# Side-chain swaps in a minibinder against a Lachnospiraceae thioredoxin-like protein

The target is a thioredoxin-like fold domain-containing protein from Lachnospiraceae. Its site centers on a β-strand bearing several hydrophobic side chains, flanked by loops with acidic residues.

Target sequence: MNLFNLWNKQTENSSNDNEFVNIVEGCELKNVTVVGSSCCKSGYNLYEQLKEIIKESNVAVKLTYTDSIEYASEYGIISKPAIVIDDKVIACNNGIDEKELKELLVC

Starting minibinder, 89 residues: SSVRRQEINRRDRRTGRTYRLRTRILYFREGGRPRMRLLEATLYDENGNEIPLSAEMLERLRRIAERSGGSEAFLREAWPEIIERLRRQ

In silico complex, binder last:
Amino acid sequence: MNLFNLWNKQTENSSNDNEFVNIVEGCELKNVTVVGSSCCKSGYNLYEQLKEIIKESNVAVKLTYTDSIEYASEYGIISKPAIVIDDKVIACNNGIDEKELKELLVC
Amino acid sequence: SSVRRQEINRRDRRTGRTYRLRTRILYFREGGRPRMRLLEATLYDENGNEIPLSAEMLERLRRIAERSGGSEAFLREAWPEIIERLRRQ
């Protein structure tokens, strides 16, 4: 048994759903979901970028990454990666402006 | 049922220090009700250094998760417990 294969098996048993929650006292959490695909890292890279922006801006957000096809279908998402904020899909083919994102997330 | 990894970032207003809690939580249903079970919990300071959680604190966190129906309820109760313990040390 290859040691790297065993390590990968343990990692694969973990959920693909990742959540980052930034708590700000007095602010209600907004739900933000990054929808990616399992065959491409661009969605996960966007999720990591948003996580850093959220930390820097200290906005109250529950940030989720998913590559669920069922989730994308529910929201009619054709082009990935995509961002869903409060059940509204935001297209992000070329990324999203940091200032625009902060304005959408301010409590 | 599903297992989720969660990372929670929060600043302690009193001290200005930032803490990060990483968890693995099993979500399942029992009698139609959503349930949680805390599988792992690790606390970090803002520099990424692990802050050991005592067995007592881990047991408290586990009990809070078992009575919580979702992550917001869990965090609302769990986080004040963690911060108070850190301030006493």

All structures and binding outcomes here are computed, and none has been tested by experiment.

At the start, the binder's first strand pairs with the target strand, with backbone hydrogen bonds from binder R5, E7 and N9 to target E19, V21 and I23. The binder's second helix reaches target L29. Each variant is made from the working design, the best one so far, and compared with it.

## The first strand and its tip

S2P, at the tip of the binder's first strand, leaves predicted binding about the same. The serine has no lasting contact, while the proline rests against target W7. That contact brings no evident benefit, and serine stays.

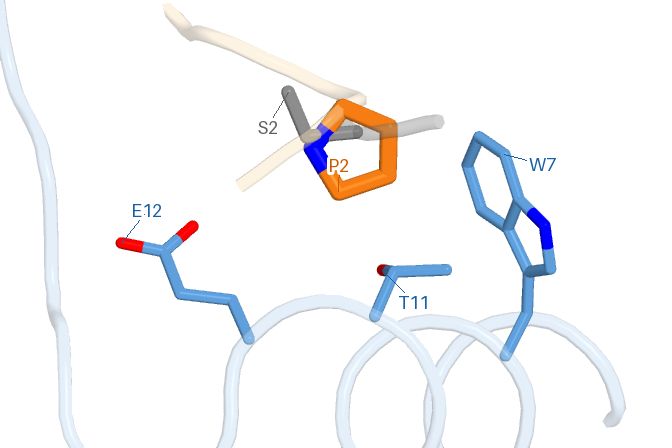
S2P near target W7, T11 and E12, with the old binder laid onto the new pose, the old side chain gray, the new one orange and target residues blue. Dashes in these pictures mark polar contacts in a single prediction; the text goes by what most predictions agree on, which may be fewer bonds.

I8W, farther along the strand, has a strongly negative predicted effect. The isoleucine lies against target V21 and I23, whereas with tryptophan the binder cannot be placed reliably. The indole may be too bulky for this hydrophobic patch, and the swap is dropped.

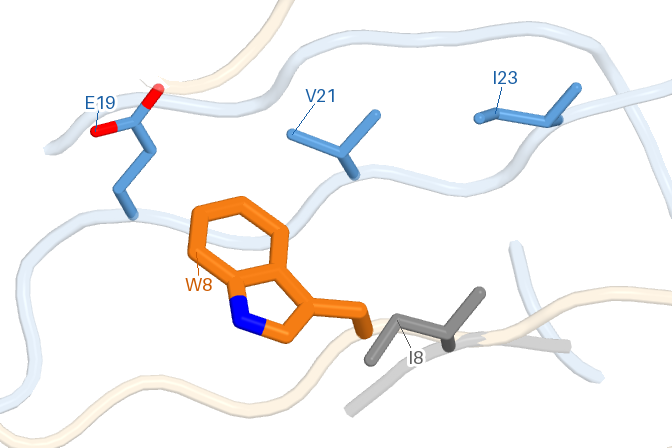
I8W with target E19, V21 and I23.

With V3T, near the strand's tip, the predicted effect is neutral. Valine makes no consistent contact and threonine only grazes target S14, S15 and D17, so the added hydroxyl seems to have little to engage. Valine remains.

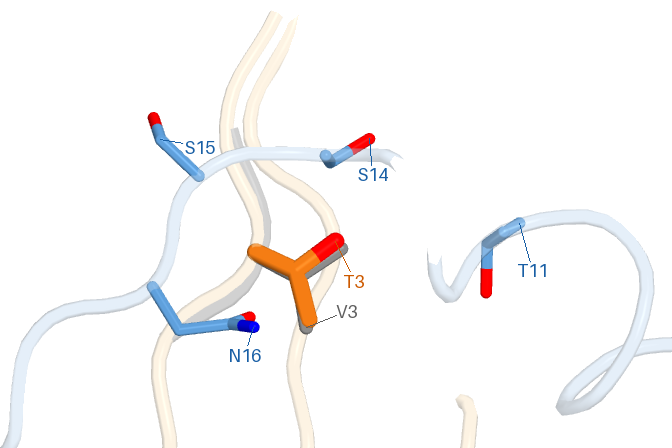
V3T near target T11, S14, S15 and N16, with the old binder overlaid on the new pose.

Q6V, in the first strand, makes predicted binding stronger. The glutamine hydrogen-bonds to target E19 and lies against both E19 and V21. Valine keeps only the packing against target E19, and the pose shifts. Since contacts are lost, the gain may come from a compact, β-branched residue that favors strand geometry and fits the available space. V6 enters the working design.

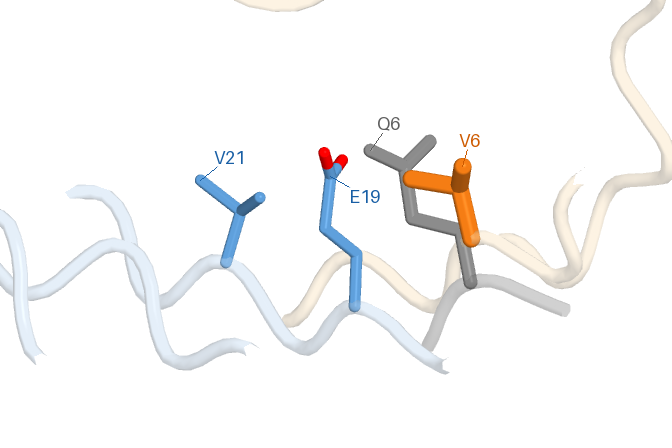
Q6V with target E19 and V21.

## The third strand and second helix

Y44V, in the binder's third strand, makes no appreciable difference to predicted binding. Neither side chain holds a contact with the target, which probably explains why losing the aromatic ring matters so little. Tyrosine is retained.

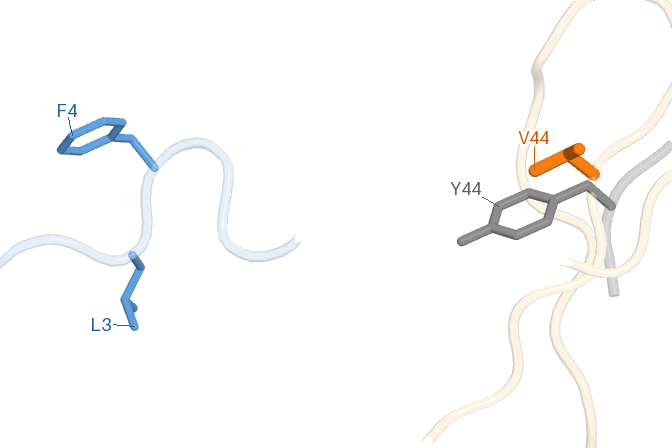
Y44V with target L3 and F4.

For W79Q, in the second helix, the predicted effect is positive. Tryptophan has no stable partner on the target, while glutamine settles against target I23. A slimmer side chain may let the helix sit more comfortably beside the paired strands. Q79 is carried forward with V6.

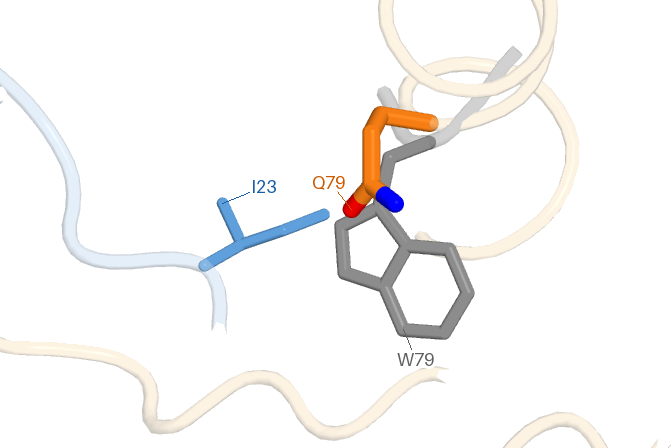
W79Q with target I23.

## Along the paired strands

Predicted binding is essentially unchanged by R10F, in the first strand. In the working design, the arginine lies against target I23 and forms a salt bridge with target E25. Phenylalanine only brushes I23, and binder Q79 also loses its packing there. These contacts therefore appear dispensable in this setting, but the swap offers no gain and is not kept.

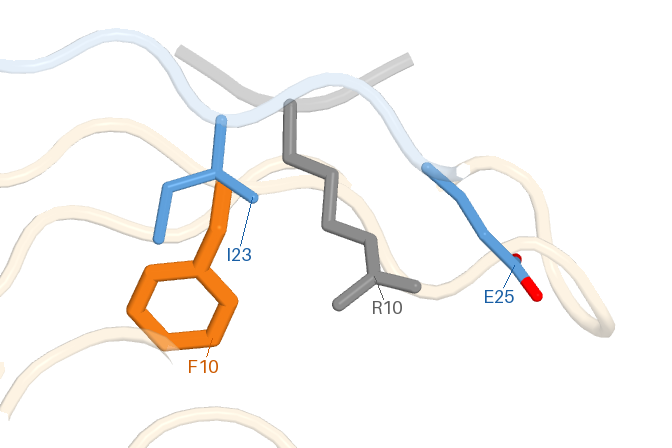
R10F with target I23 and E25.

N9W, one position earlier, makes predicted binding much weaker. Both residues contact target F20 and make backbone hydrogen bonds to target V21 and I23. Tryptophan, however, gives up the hydrogen bond to target N22 and reaches target K55, while binder I8 comes away from I23. The position seems to suit a small polar side chain, so asparagine stays.

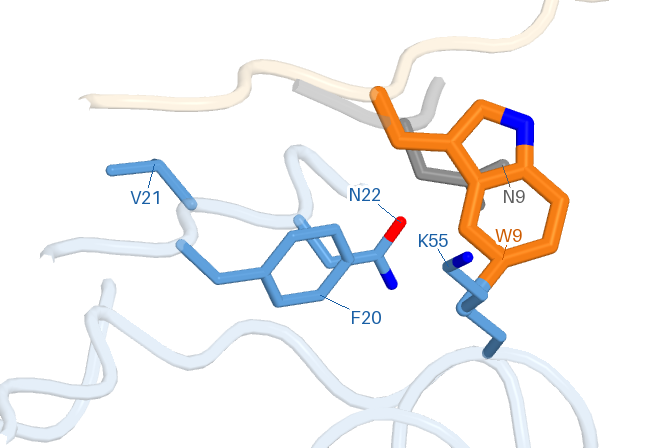
N9W with target F20, V21, N22 and K55.

The predicted effect of V6I, in the same strand, is strongly negative. Isoleucine sits against target E19 just as valine does, and binder Q79 loses its packing with target I23. That loss is tolerated in R10F, so the contacts do not explain the drop. Space for a larger β-branched side chain may be limited, and valine is kept.

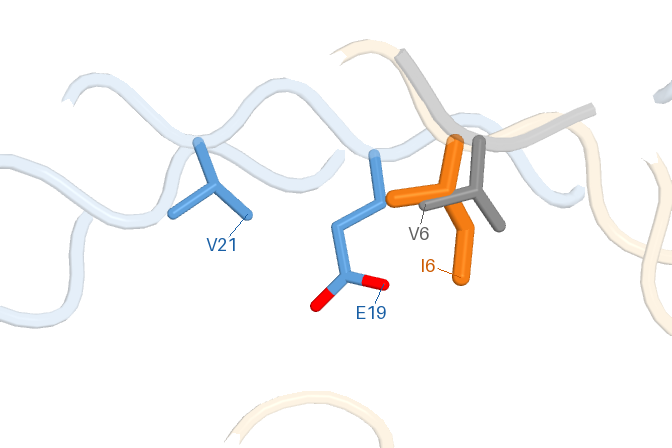
V6I with target E19 and V21, the old binder superimposed on the new pose.

S2Y, back at the strand's tip, has a neutral predicted effect. Tyrosine skims target S14, where serine has no regular partner. Together with S2P, this suggests that the position contributes little, and the working design keeps serine.

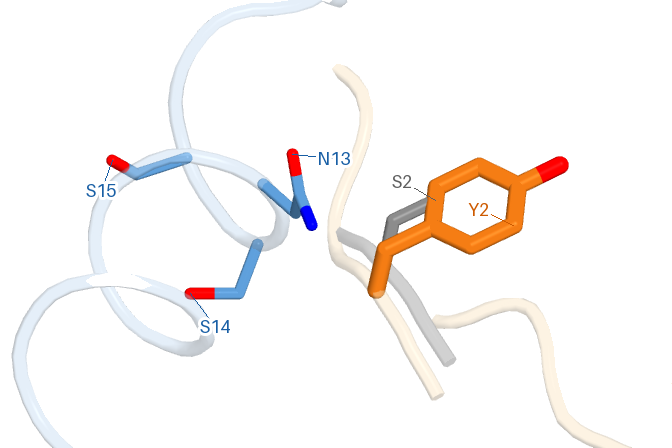
S2Y with target N13, S14 and S15.

E7I and R10K, made together in the first strand, give stronger predicted binding. Binder I7 retains the backbone bonds to target E19 and V21 and the contact with F20, and it trades the glutamate's salt bridge to target K51 for packing against D17. Binder K10 preserves the arginine's contact with target I23 and salt bridge to E25, and also lies against E25. The pose shifts, and binder R4 leaves target D17 to rest on N18 and hydrogen-bond to the backbones of target N18 and Y65.

A hydrophobic, strand-favoring isoleucine plausibly suits the neighboring phenyl ring, but neither swap can be credited alone. Both join the working design.

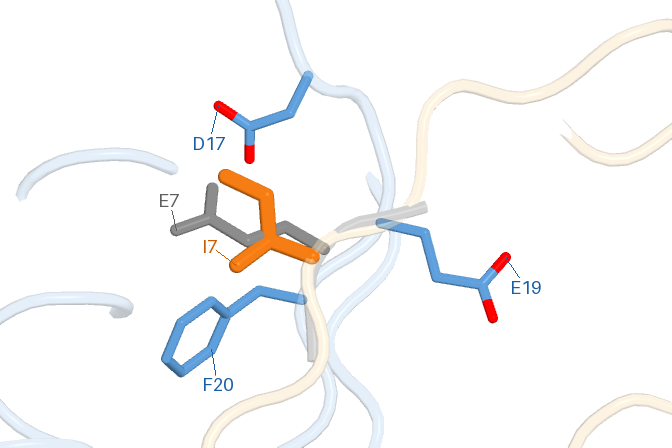
E7I with target D17, E19 and F20, the old binder laid onto the new pose.

## Where helix and strand meet the target

L75A, in the second helix, has a positive predicted effect. Leucine spans target V21 and I23, whereas alanine contacts only I23. Elsewhere, binder Y27 gains a hydrogen bond to target E19, and binder R76 gains one to the backbone of target C27. Binder R5 exchanges a bond to the backbone of target N16 for packing against D17, and binder Q79 slips away from target I23. The small methyl group may let the helix settle so that its neighbors reach new partners. A75 is adopted.

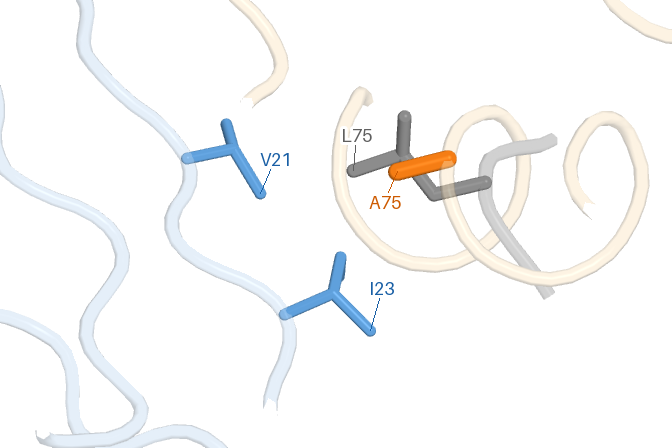
L75A with target V21 and I23.

Predicted binding is weaker with R5L, in the first strand. The arginine lies along target D17 and makes backbone hydrogen bonds with target N18 and E19. With leucine the binder takes a different pose, in which this residue contacts target F20 and pairs with V21. A hydrophobic side chain may favor the aromatic ring over the acidic loop and so alter the strand alignment. Arginine remains.

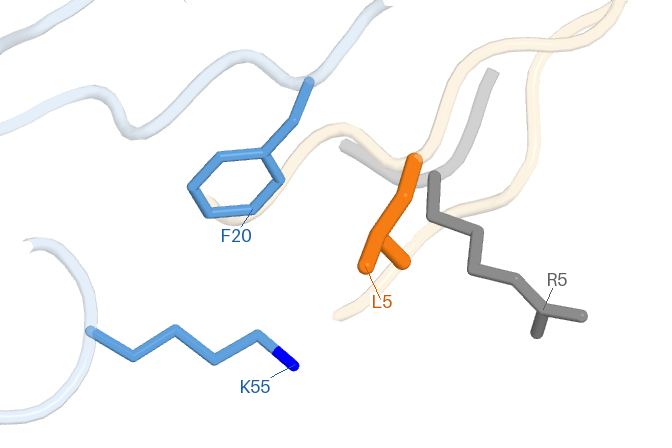
R5L with target F20 and K55, the old binder overlaid on the new pose.

Q79F and P80R, both in the second helix, leave predicted binding about level. Phenylalanine rests on target I23, where glutamine now only grazes I23 and E25, and neither residue at binder position 80 holds a contact. Binder I8 gains packing with target V21, and binder R22 with target T11. The extra contacts yield no net advantage, and the pair is set aside.

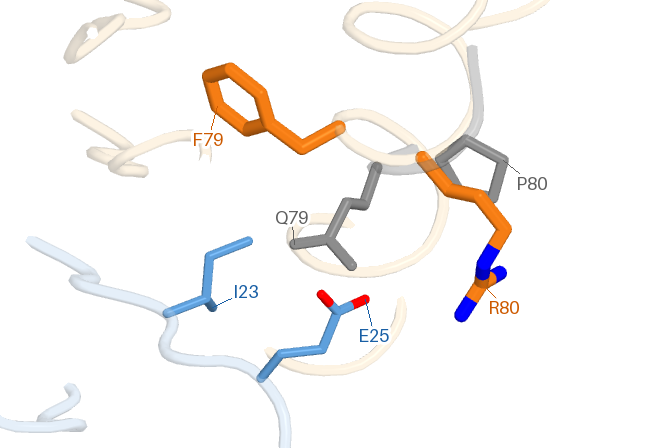
Q79F and P80R with target I23 and E25.

I8L with K10R, both in the first strand, has a negative predicted effect. Isoleucine at this stage touches target V21 and I23 only lightly, while leucine sits more firmly on V21. Arginine retains the lysine's contact with target I23 and salt bridge to E25, and binder R76 gains packing with I23. The contacts do not account for the decline. Losing a β-branched strand residue could contribute, but the swaps are not separated, and neither is kept.

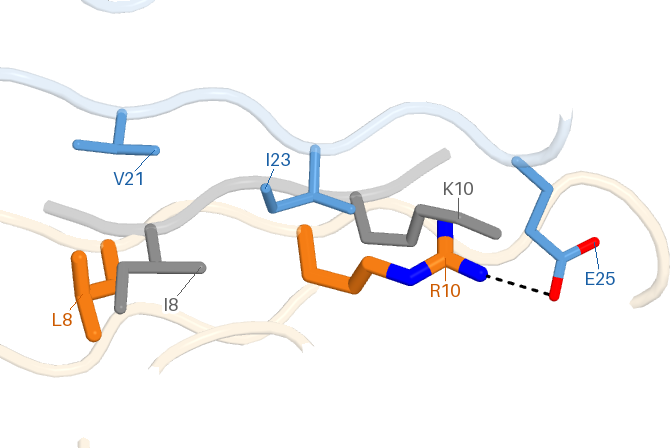
I8L and K10R with target V21, I23 and E25.

Combining I7Q in the strand with R76I in the helix makes predicted binding weaker. Glutamine still contacts target F20, but its backbone partners move from target E19 and V21 to V21 and I23, and it hydrogen-bonds to target N22 and the backbone of K55. Binder I76 cannot make the arginine's side-chain bond to the backbone of target C27. In the shifted pose, binder R5 loses a hydrogen bond to target N18, and binder R11 leaves target N58. Either the altered pairing or the lost helix contact could be responsible, and both swaps are dropped.

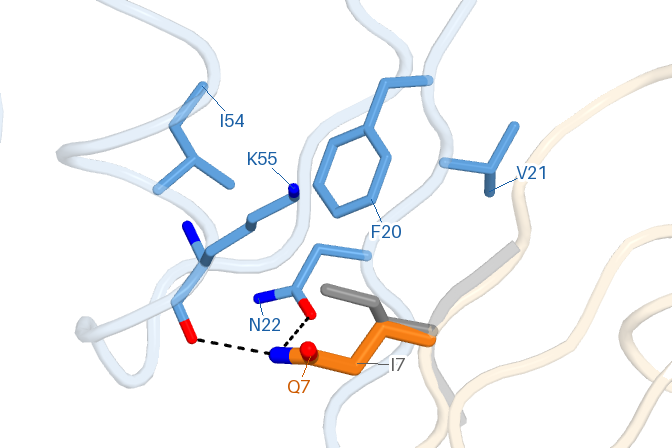
I7Q with target F20, V21, N22, I54 and K55, the old binder superimposed on the new pose.

With I7F alone, predicted binding is much weaker. Phenylalanine keeps the isoleucine's packing against target D17 and F20 and its backbone bonds to E19 and V21, while binder I8 gains packing with target V21. Nothing in these contacts explains the loss, though the rigid ring may fit less well than a compact branched chain. Isoleucine stays.

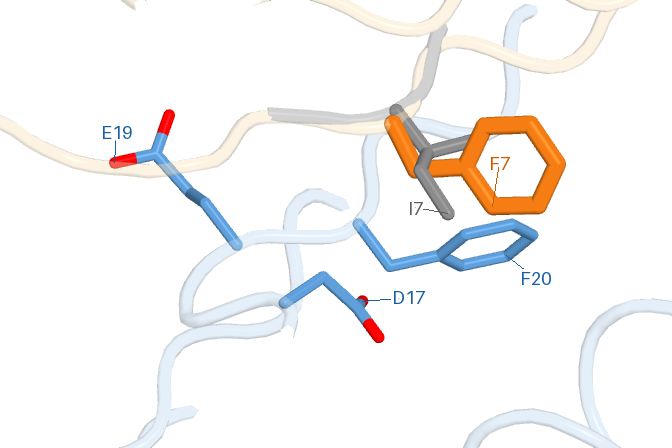
I7F with target D17, E19 and F20.

## The whole interface

The best design overall carries Q6V, E7I, R10K, L75A and W79Q, and its predicted binding is much stronger than that of the start.

Final sequence: SSVRRVIINKRDRRTGRTYRLRTRILYFREGGRPRMRLLEATLYDENGNEIPLSAEMLERLRRIAERSGGSEAFAREAQPEIIERLRRQ

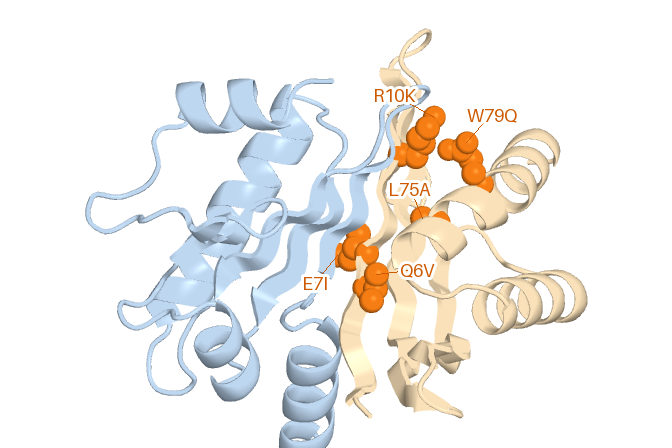
The final complex, with the target pale blue, the binder pale orange and the side chains that differ from the start as orange spheres.

The predictions favor a binder strand whose positions 5, 7 and 9 pair with the target backbone between N18 and I23. On the binder, they prefer arginine at 5 beside the acidic loop, valine at 6, isoleucine at 7 and 8, and asparagine at 9 to bond with target N22. Lysine at 10 complements target E25, although its advantage, like that of binder I7 over glutamate, is seen only in combination. In the binder's helix, alanine is favored over leucine at 75 and glutamine over tryptophan at 79, with R76 reaching the backbone of target C27.

The predictions disfavor the large aromatics tried at binder positions 7, 8 and 9, isoleucine at 6 and leucine at 5, and are indifferent to the swaps at 2, 3 and 44. Overall, they appear to reward side chains sized to fit around the paired strands more than they reward added contacts.